# Reading a nanobody interface on a DUF488 protein

A threonine on one of the target's helices rests against two phenylalanines of a nanobody's framework. The target is a DUF488 domain-containing protein from the Terrabacteria group, possibly a single domain of it. All structures here are computed, and each outcome reflects how a prediction model scores the interface, with nothing measured.

Target: MAHIQLKRVYTAAQREDGVRVLVDRLWPRGVVKGDGRVSCWLKEVAPTHELRRTFHRDHDFAAFARNYRTELSEREEAKEALRQLCALAKTVERVTLVFASKDEQHNNAVVLRNVLFKTCHL

Starting nanobody: QVQLVESGGSLVQPGGSLRLSCAASGRTDDINIAGWFRQAPGKEREFVAAIIIGGGKTNYADSAKGRFTLSRDNTKNTVYLQMNSLKPDDTAVYYCAAVIIKTDNPYNPMKFYWGQGTQVTVSS

Structure prediction before any mutation:
């Protein structure tokens, strides 16, 4: 679905990216604020530090995805951030979720996109 | 602070037309996106149309395409929704919305401002 894209944050911004939303809890090293690669940092939609550390230790993506979905449905800050992201996605042609992970298939942005599709009716 | 005031909601017959207005006041130069949402009784608020300020790009919900037109006053403080070929299913409270994106605030990077709404009723 082209409406929500996923890209590593390090890729050069393209006009067709629309609003590039950083969905990591930590600002990526080597990315200068204001250089256009991040339009909006939605830190509170990101997995908690504890969840990220657990995943880095055990590499269990299925458990990570389940726990991250639970955070998105139960933590007040994450719920509000998800509502904001959903509202933004409905008002622009494209949102690009940007992330730092080298693993483009097993990361928080992949999980978040699926949650958006299920809950926002984009 | 941004304040939004809608006007133009009315009772109209099916097939009729209405023009809704949204006047913005306050920190209006900071607005990045402006548009319209609607909410019918018992339903969730849904997107109707929006424009990205500066670029002029307009996005419409499928239910609005071809019938509704969003436009802006040259003063940049008022947006309009021209609604044509109205159907009973268009009956809802219509809300003006404005979005300010703050790239330097990771804890509250988007602020949404809403008007109080204006009622549109399409009925014979």
């Amino acid at each position: 679905m082209a409406h929500i894209q996923l890209k590593r944050v390090y890729t050069a911004a393209q006009r067709e990216d629309g609003v590039r939303v950083l969905v990591d809890r930590l600002w990526p090293r080597g990315v200068v604020k204001g250089d256009g690669r991040v339009s909006c940092w939605l830190k509170e939609v990101a997995p908690t530090h504890e969840l990220r550390r657990t995943f880095h230790r055990d590499h269990d993506f299925a458990a990570f995805a389940r726990n991250y979905r639970t955070e998105l449905s139960e933590r007040e800050e994450a719920k509000e951030a998800l509502r904001q992201l959903c509202a933004l996605a409905k008002t622009v042609e494209r949102v690009t979720l940007v992330f730092a992970s080298k693993d483009e298939q097993h990361n928080n942005a992949v999980v978040l996109r699926n949650v958006l599709f299920k809950t926002c009716h984009l | 602070q941004v304040q939004l005031v809608e006007s133009g909601g009315s009772l109209v017959q099916p097939g009729g037309s209405l023009r809704l207005s949204c006047a913005a006041s306050g920190r209006t130069d900071d607005i990045n996106i402006a548009g319209w949402f609607r909410q019918a009784p018992g339903k969730e608020r849904e997107f109707v149309a929006a424009i990205i300020i500066g670029g002029g790009k307009t996005n419409y919900a499928d239910s609005a395409k071809g019938r509704f037109t969003l436009s802006r006053d040259n003063t940049k403080n008022t947006v309009y929704l021209q609604m044509n070929s109205l159907k009973p299913d268009d009956t809802a409270v219509y809300y003006c919305a404005a979005v300010i994106i703050k790239t330097d605030n990771p804890y509250n990077p988007m602020k949404f401002y809403w008007g109080q709404g204006t009622q549109v009723t399409v009925s014979s």

Numbering runs sequentially along each chain, without an antibody scheme. Mutations are always in the nanobody, and each step is compared with the baseline, the best design so far.

Initially, framework residues F37 and F47 meet that threonine, target T91. The CDR3 loop covers target C40 to E44 and helix residues Q84, A87 and L88.

## The CDR3 loop

Step 1. What happens when Y107F and F112L are made together in CDR3?

Result: The variant is inferior by the score. Y107 hydrogen-bonds to target K43 and lies against E44, while F112 covers target Q84, A87 and L88. Losing either the hydroxyl or the broad ring could matter, but the model cannot place this variant reliably.

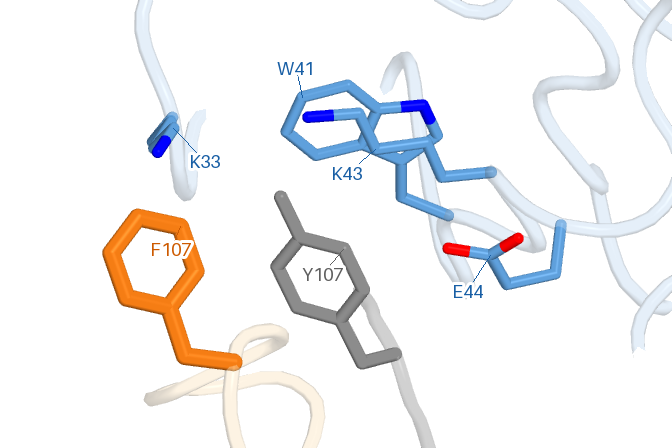
Y107F, laid onto the earlier pose near target K33, W41, K43 and E44, with the old side chain gray, the new orange and target residues blue. Here and below, any dashes link polar atoms that lie close in one sampled model; the discussion ignores those that don't recur across predictions.

Step 2. How does P109F fare alongside F112E?

Result: By the score, this pair is far inferior, and no dependable pose emerges. A bulky ring replaces the proline against target C40 and L42, and a charge replaces the ring beside target A87 and L88. Crowding or an ill-suited carboxylate could be responsible.

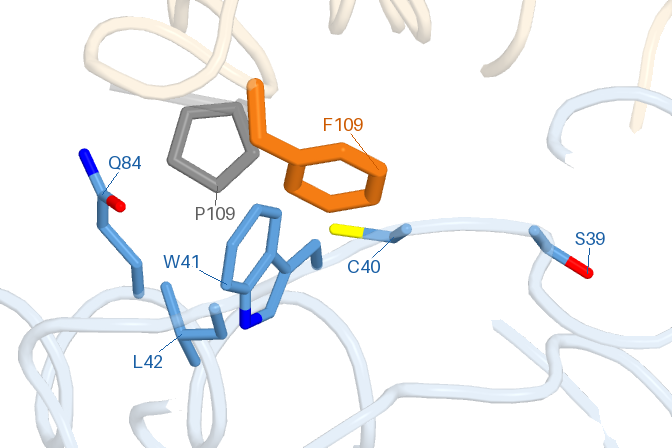
P109F, laid onto the earlier pose near target S39, C40, W41, L42 and Q84.

Step 3. What does the polar substitution P106N do?

Result: The score is about level. Proline contacts target W41 and K43, with a backbone hydrogen bond to K43, whereas asparagine only grazes them and K33. Those contacts seem dispensable, and the starting design remains the baseline.

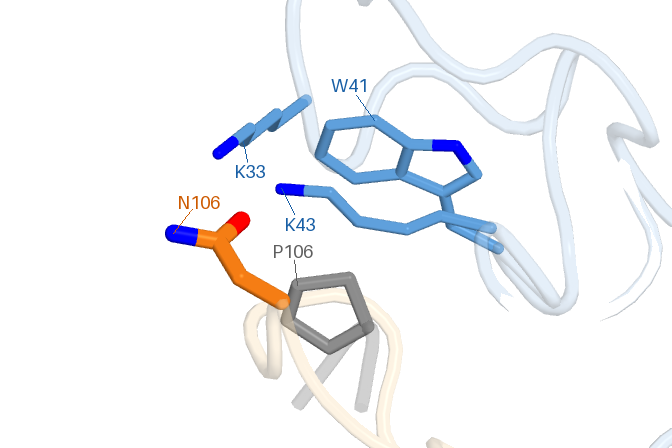
P106N beside target K33, W41 and K43.

## CDR2 and CDR3 on either side of the helix

Step 4. What follows from putting a charge into CDR2 with I52E?

Result: This design is far superior by the score and becomes the baseline. Isoleucine has no stable contact, but glutamate lies against target V92 and hydrogen-bonds to the backbone of E93. Nanobody N59 also gains contact with target T91 and V92, including a hydrogen bond to the T91 backbone. Exposed backbone just past the helix apparently welcomes polar partners.

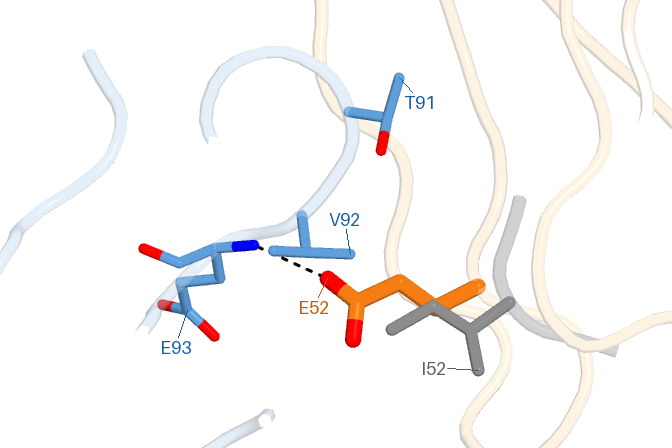
I52E beside target T91, V92 and E93.

Step 5. How do T103N and F112Y perform in CDR3?

Result: Together they are inferior by the score. Threonine rests on target S39, while asparagine merely brushes V38 to C40. Tyrosine keeps the contact with target A87 and hydrogen-bonds to the backbone of Q84 and L88. New hydrogen bonds thus guarantee nothing, though neither mutation can be blamed alone.

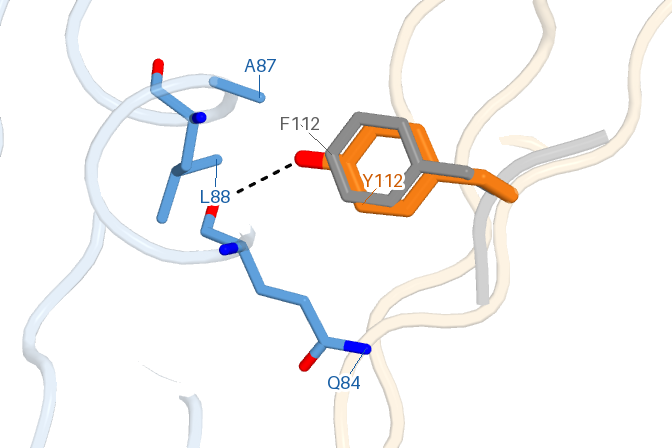
F112Y beside target Q84, A87 and L88.

Step 6. What about a small serine, P106S?

Result: The score is essentially unchanged, so the baseline stays. Serine keeps proline's contact with target W41 and loses K43. As with asparagine, the proline ring appears nonessential in this pose.

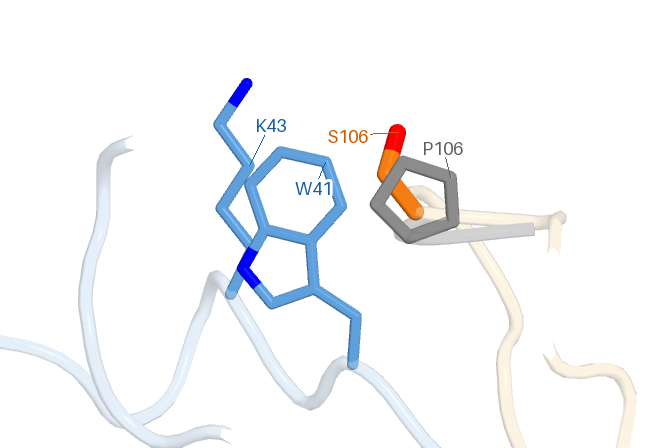
P106S beside target W41 and K43.

Step 7. What does A50H do in CDR2?

Result: Histidine is far inferior by the score. Alanine's methyl group sits directly against target T91, and the variant has no trustworthy pose. There is probably too little room for a ring.

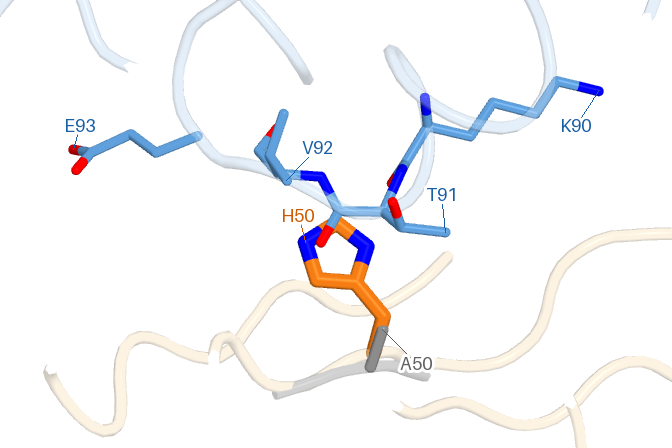
A50H, laid onto the earlier pose near target K90, T91, V92 and E93.

Step 8. How does leucine compare with glutamate in E52L?

Result: By the score, leucine is inferior. The contact with target V92 and the bond to the E93 backbone both disappear. Neither leucine nor isoleucine can hydrogen-bond through its side chain, which may explain why both trail glutamate.

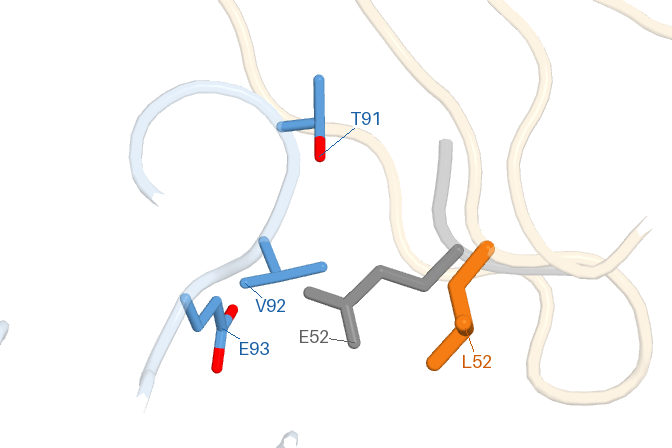
E52L beside target T91, V92 and E93.

## CDR3 along the target's loops

Step 9. What comes of adding a positive charge with N108K?

Result: Lysine is superior by the score and joins E52 in the baseline. Asparagine by now only skims target Q84, and lysine has no lasting contact. Elsewhere, P106 moves from target W41 to W27 and K33, I101 gains target S39, and P109 leaves target W41 and L42. The benefit may come indirectly, from repositioning the loop.

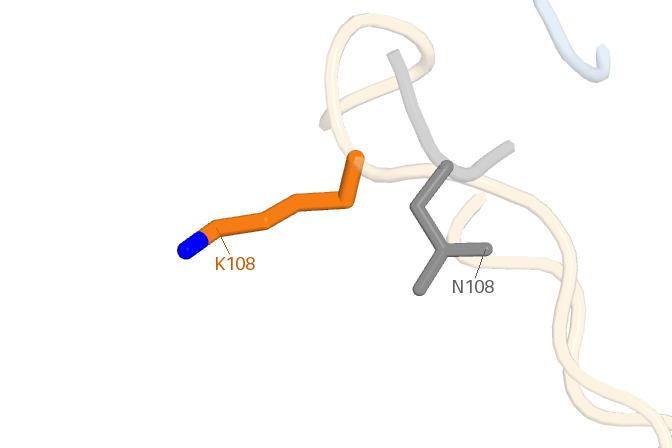
N108K, with the old binder laid onto the new pose and no target residue close enough to draw.

Step 10. Where do I100E and P109G take the design?

Result: The pair is superior by the score, and both are carried forward. Position 100 has no steady contact before or after. P109 has none either, and glycine just brushes target C40 and W41. A more flexible backbone might help, but the contacts do not explain the gain.

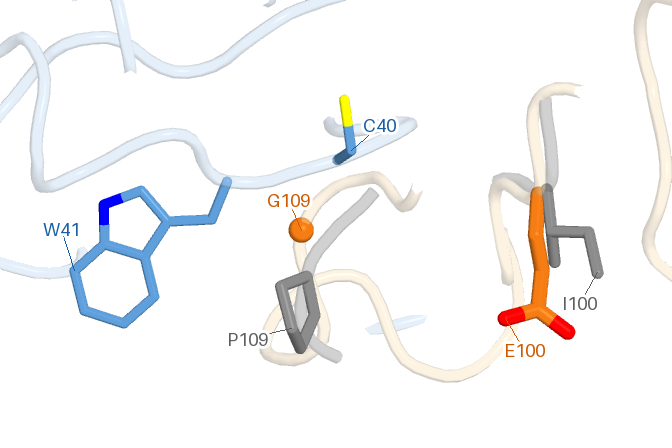
P109G and I100E, with target C40 and W41.

Step 11. What is the effect of I101L with Y107K?

Result: The combination is inferior by the score. Leucine keeps isoleucine's contacts with target V19 and S39 and adds C40 and L88. Lysine loses tyrosine's hold on target W27, K33 and W41, and P106 also leaves W27 and K33. A ring plausibly suits two tryptophans better than a charged chain, though the mutations are not separated.

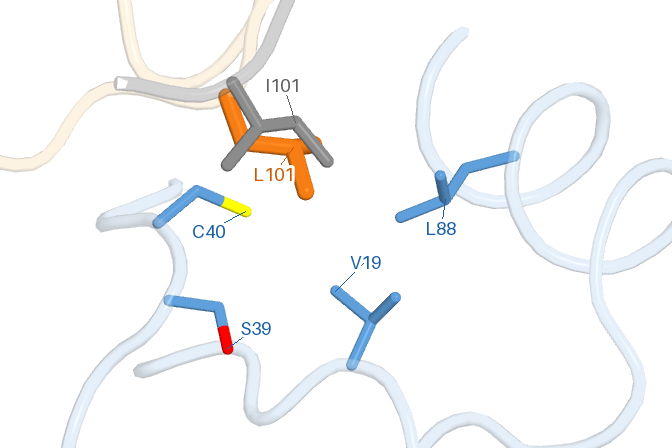
I101L beside target V19, S39, C40 and L88.

Step 12. How does the loop respond to N105P and M110I?

Result: This variant is far inferior by the score. Position 105 only grazes target K33 either way. Isoleucine keeps methionine's contacts with target L42 and L88 but trades Q84 for C40, while P106 loses target W27 and K33. Either mutation could be disturbing the loop.

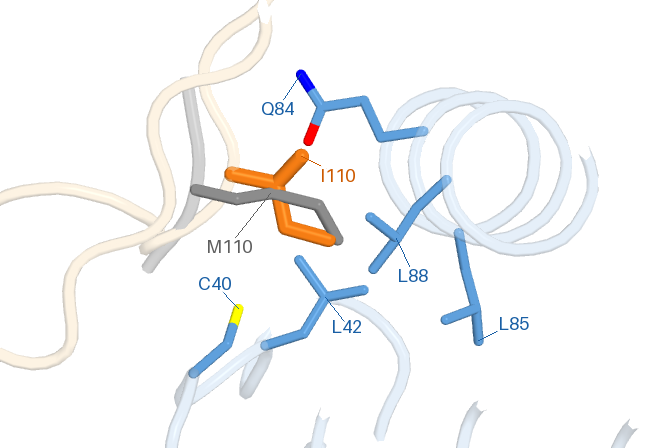
M110I beside target C40, L42, Q84, L85 and L88.

Step 13. And N105P alone?

Result: It too is far inferior by the score. Proline makes fuller contact with target K33, but I101 loses target S39, P106 loses target W27, and CDR1 residue I33 loses target T91. Proline restricts the backbone and lacks an amide hydrogen, so it probably distorts the loop. It could account for the previous outcome by itself.

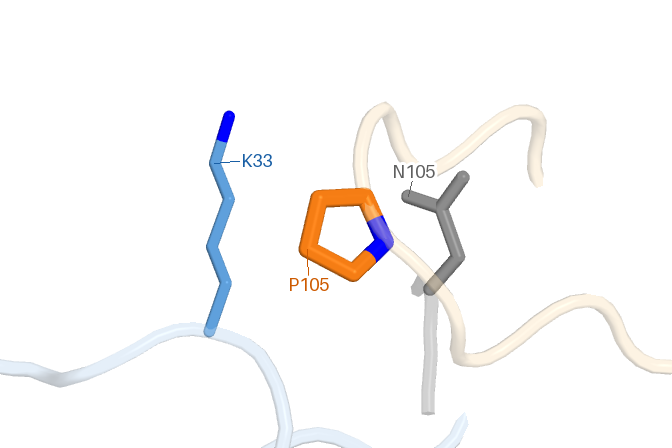
N105P beside target K33.

Step 14. What happens when Y107K is paired with M110I?

Result: By the score, the pairing is far inferior. Lysine gives up target W27, K33 and W41 and barely reaches E44. Isoleucine retains target L42, Q84 and L88, adding C40 and a backbone hydrogen bond to Q84. Both Y107K variants lose the tryptophan contacts at this position, suggesting that the ring matters, though M110I may contribute.

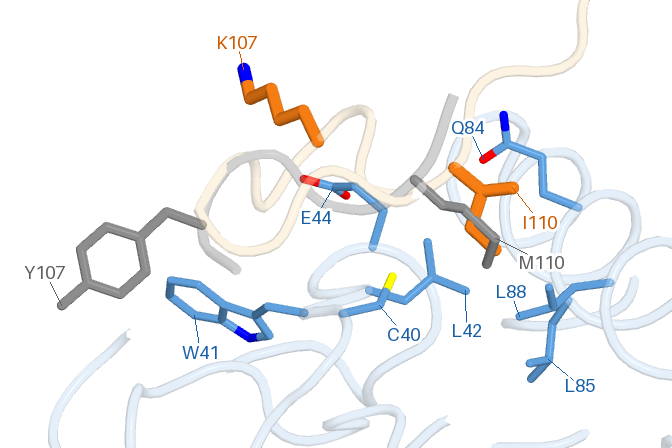
M110I and Y107K, with target C40, W41, L42, E44, Q84, L85 and L88.

Step 15. How does K57T in CDR2 combine with N105P?

Result: The design is far inferior by the score. Threonine contacts target E93 as lysine does, though without a complementary charge. P105 has no stable contact, and the same contacts with target S39, W27 and T91 vanish as with N105P alone. Proline is the likely cause, leaving the effect of K57T unclear.

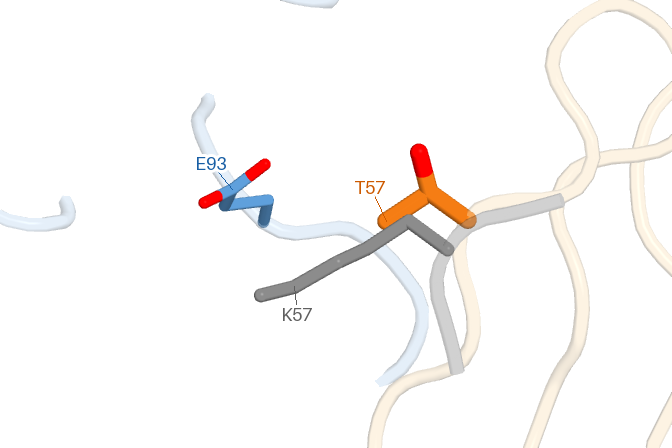
K57T beside target E93.

## The whole interface

The best design comes from step 10 and carries I52E, I100E, N108K and P109G. It is far superior to the start by the score, with a confidently predicted interface.

Final nanobody: QVQLVESGGSLVQPGGSLRLSCAASGRTDDINIAGWFRQAPGKEREFVAAIEIGGGKTNYADSAKGRFTLSRDNTKNTVYLQMNSLKPDDTAVYYCAAVEIKTDNPYKGMKFYWGQGTQVTVSS

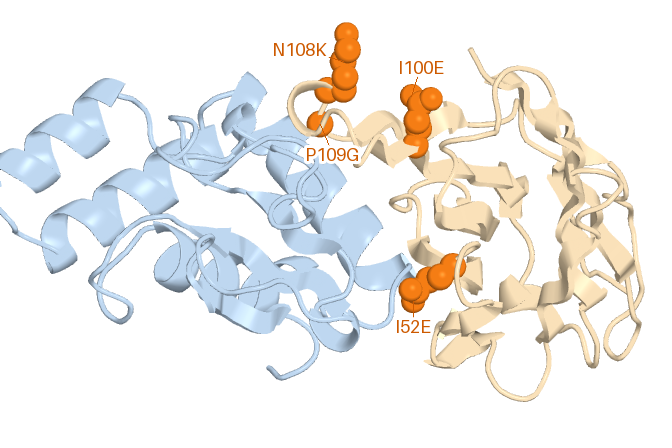
The final complex, with the target pale blue, the nanobody pale orange and side chains that differ from the start as orange spheres.

Around target T91 to E93, the predictions favor close packing and polar partners for the backbone. I33, F37, F47 and a small A50 surround T91, while E52 and N59 supply hydrogen bonds. E52 has the clearest support.

In CDR3, the favored design sets hydrophobic M110 and F112 against target L42, Q84, A87 and L88, with I101 and T103 on target S39. P106 and aromatic Y107 cover target W27, K33 and W41. K108 and the E100/G109 pair seem to help indirectly.

The predictions argue against histidine at nanobody position 50, leucine or isoleucine at 52, and proline at 105. More tentatively, since these were changed only in pairs, they favor keeping Y107, M110 and F112.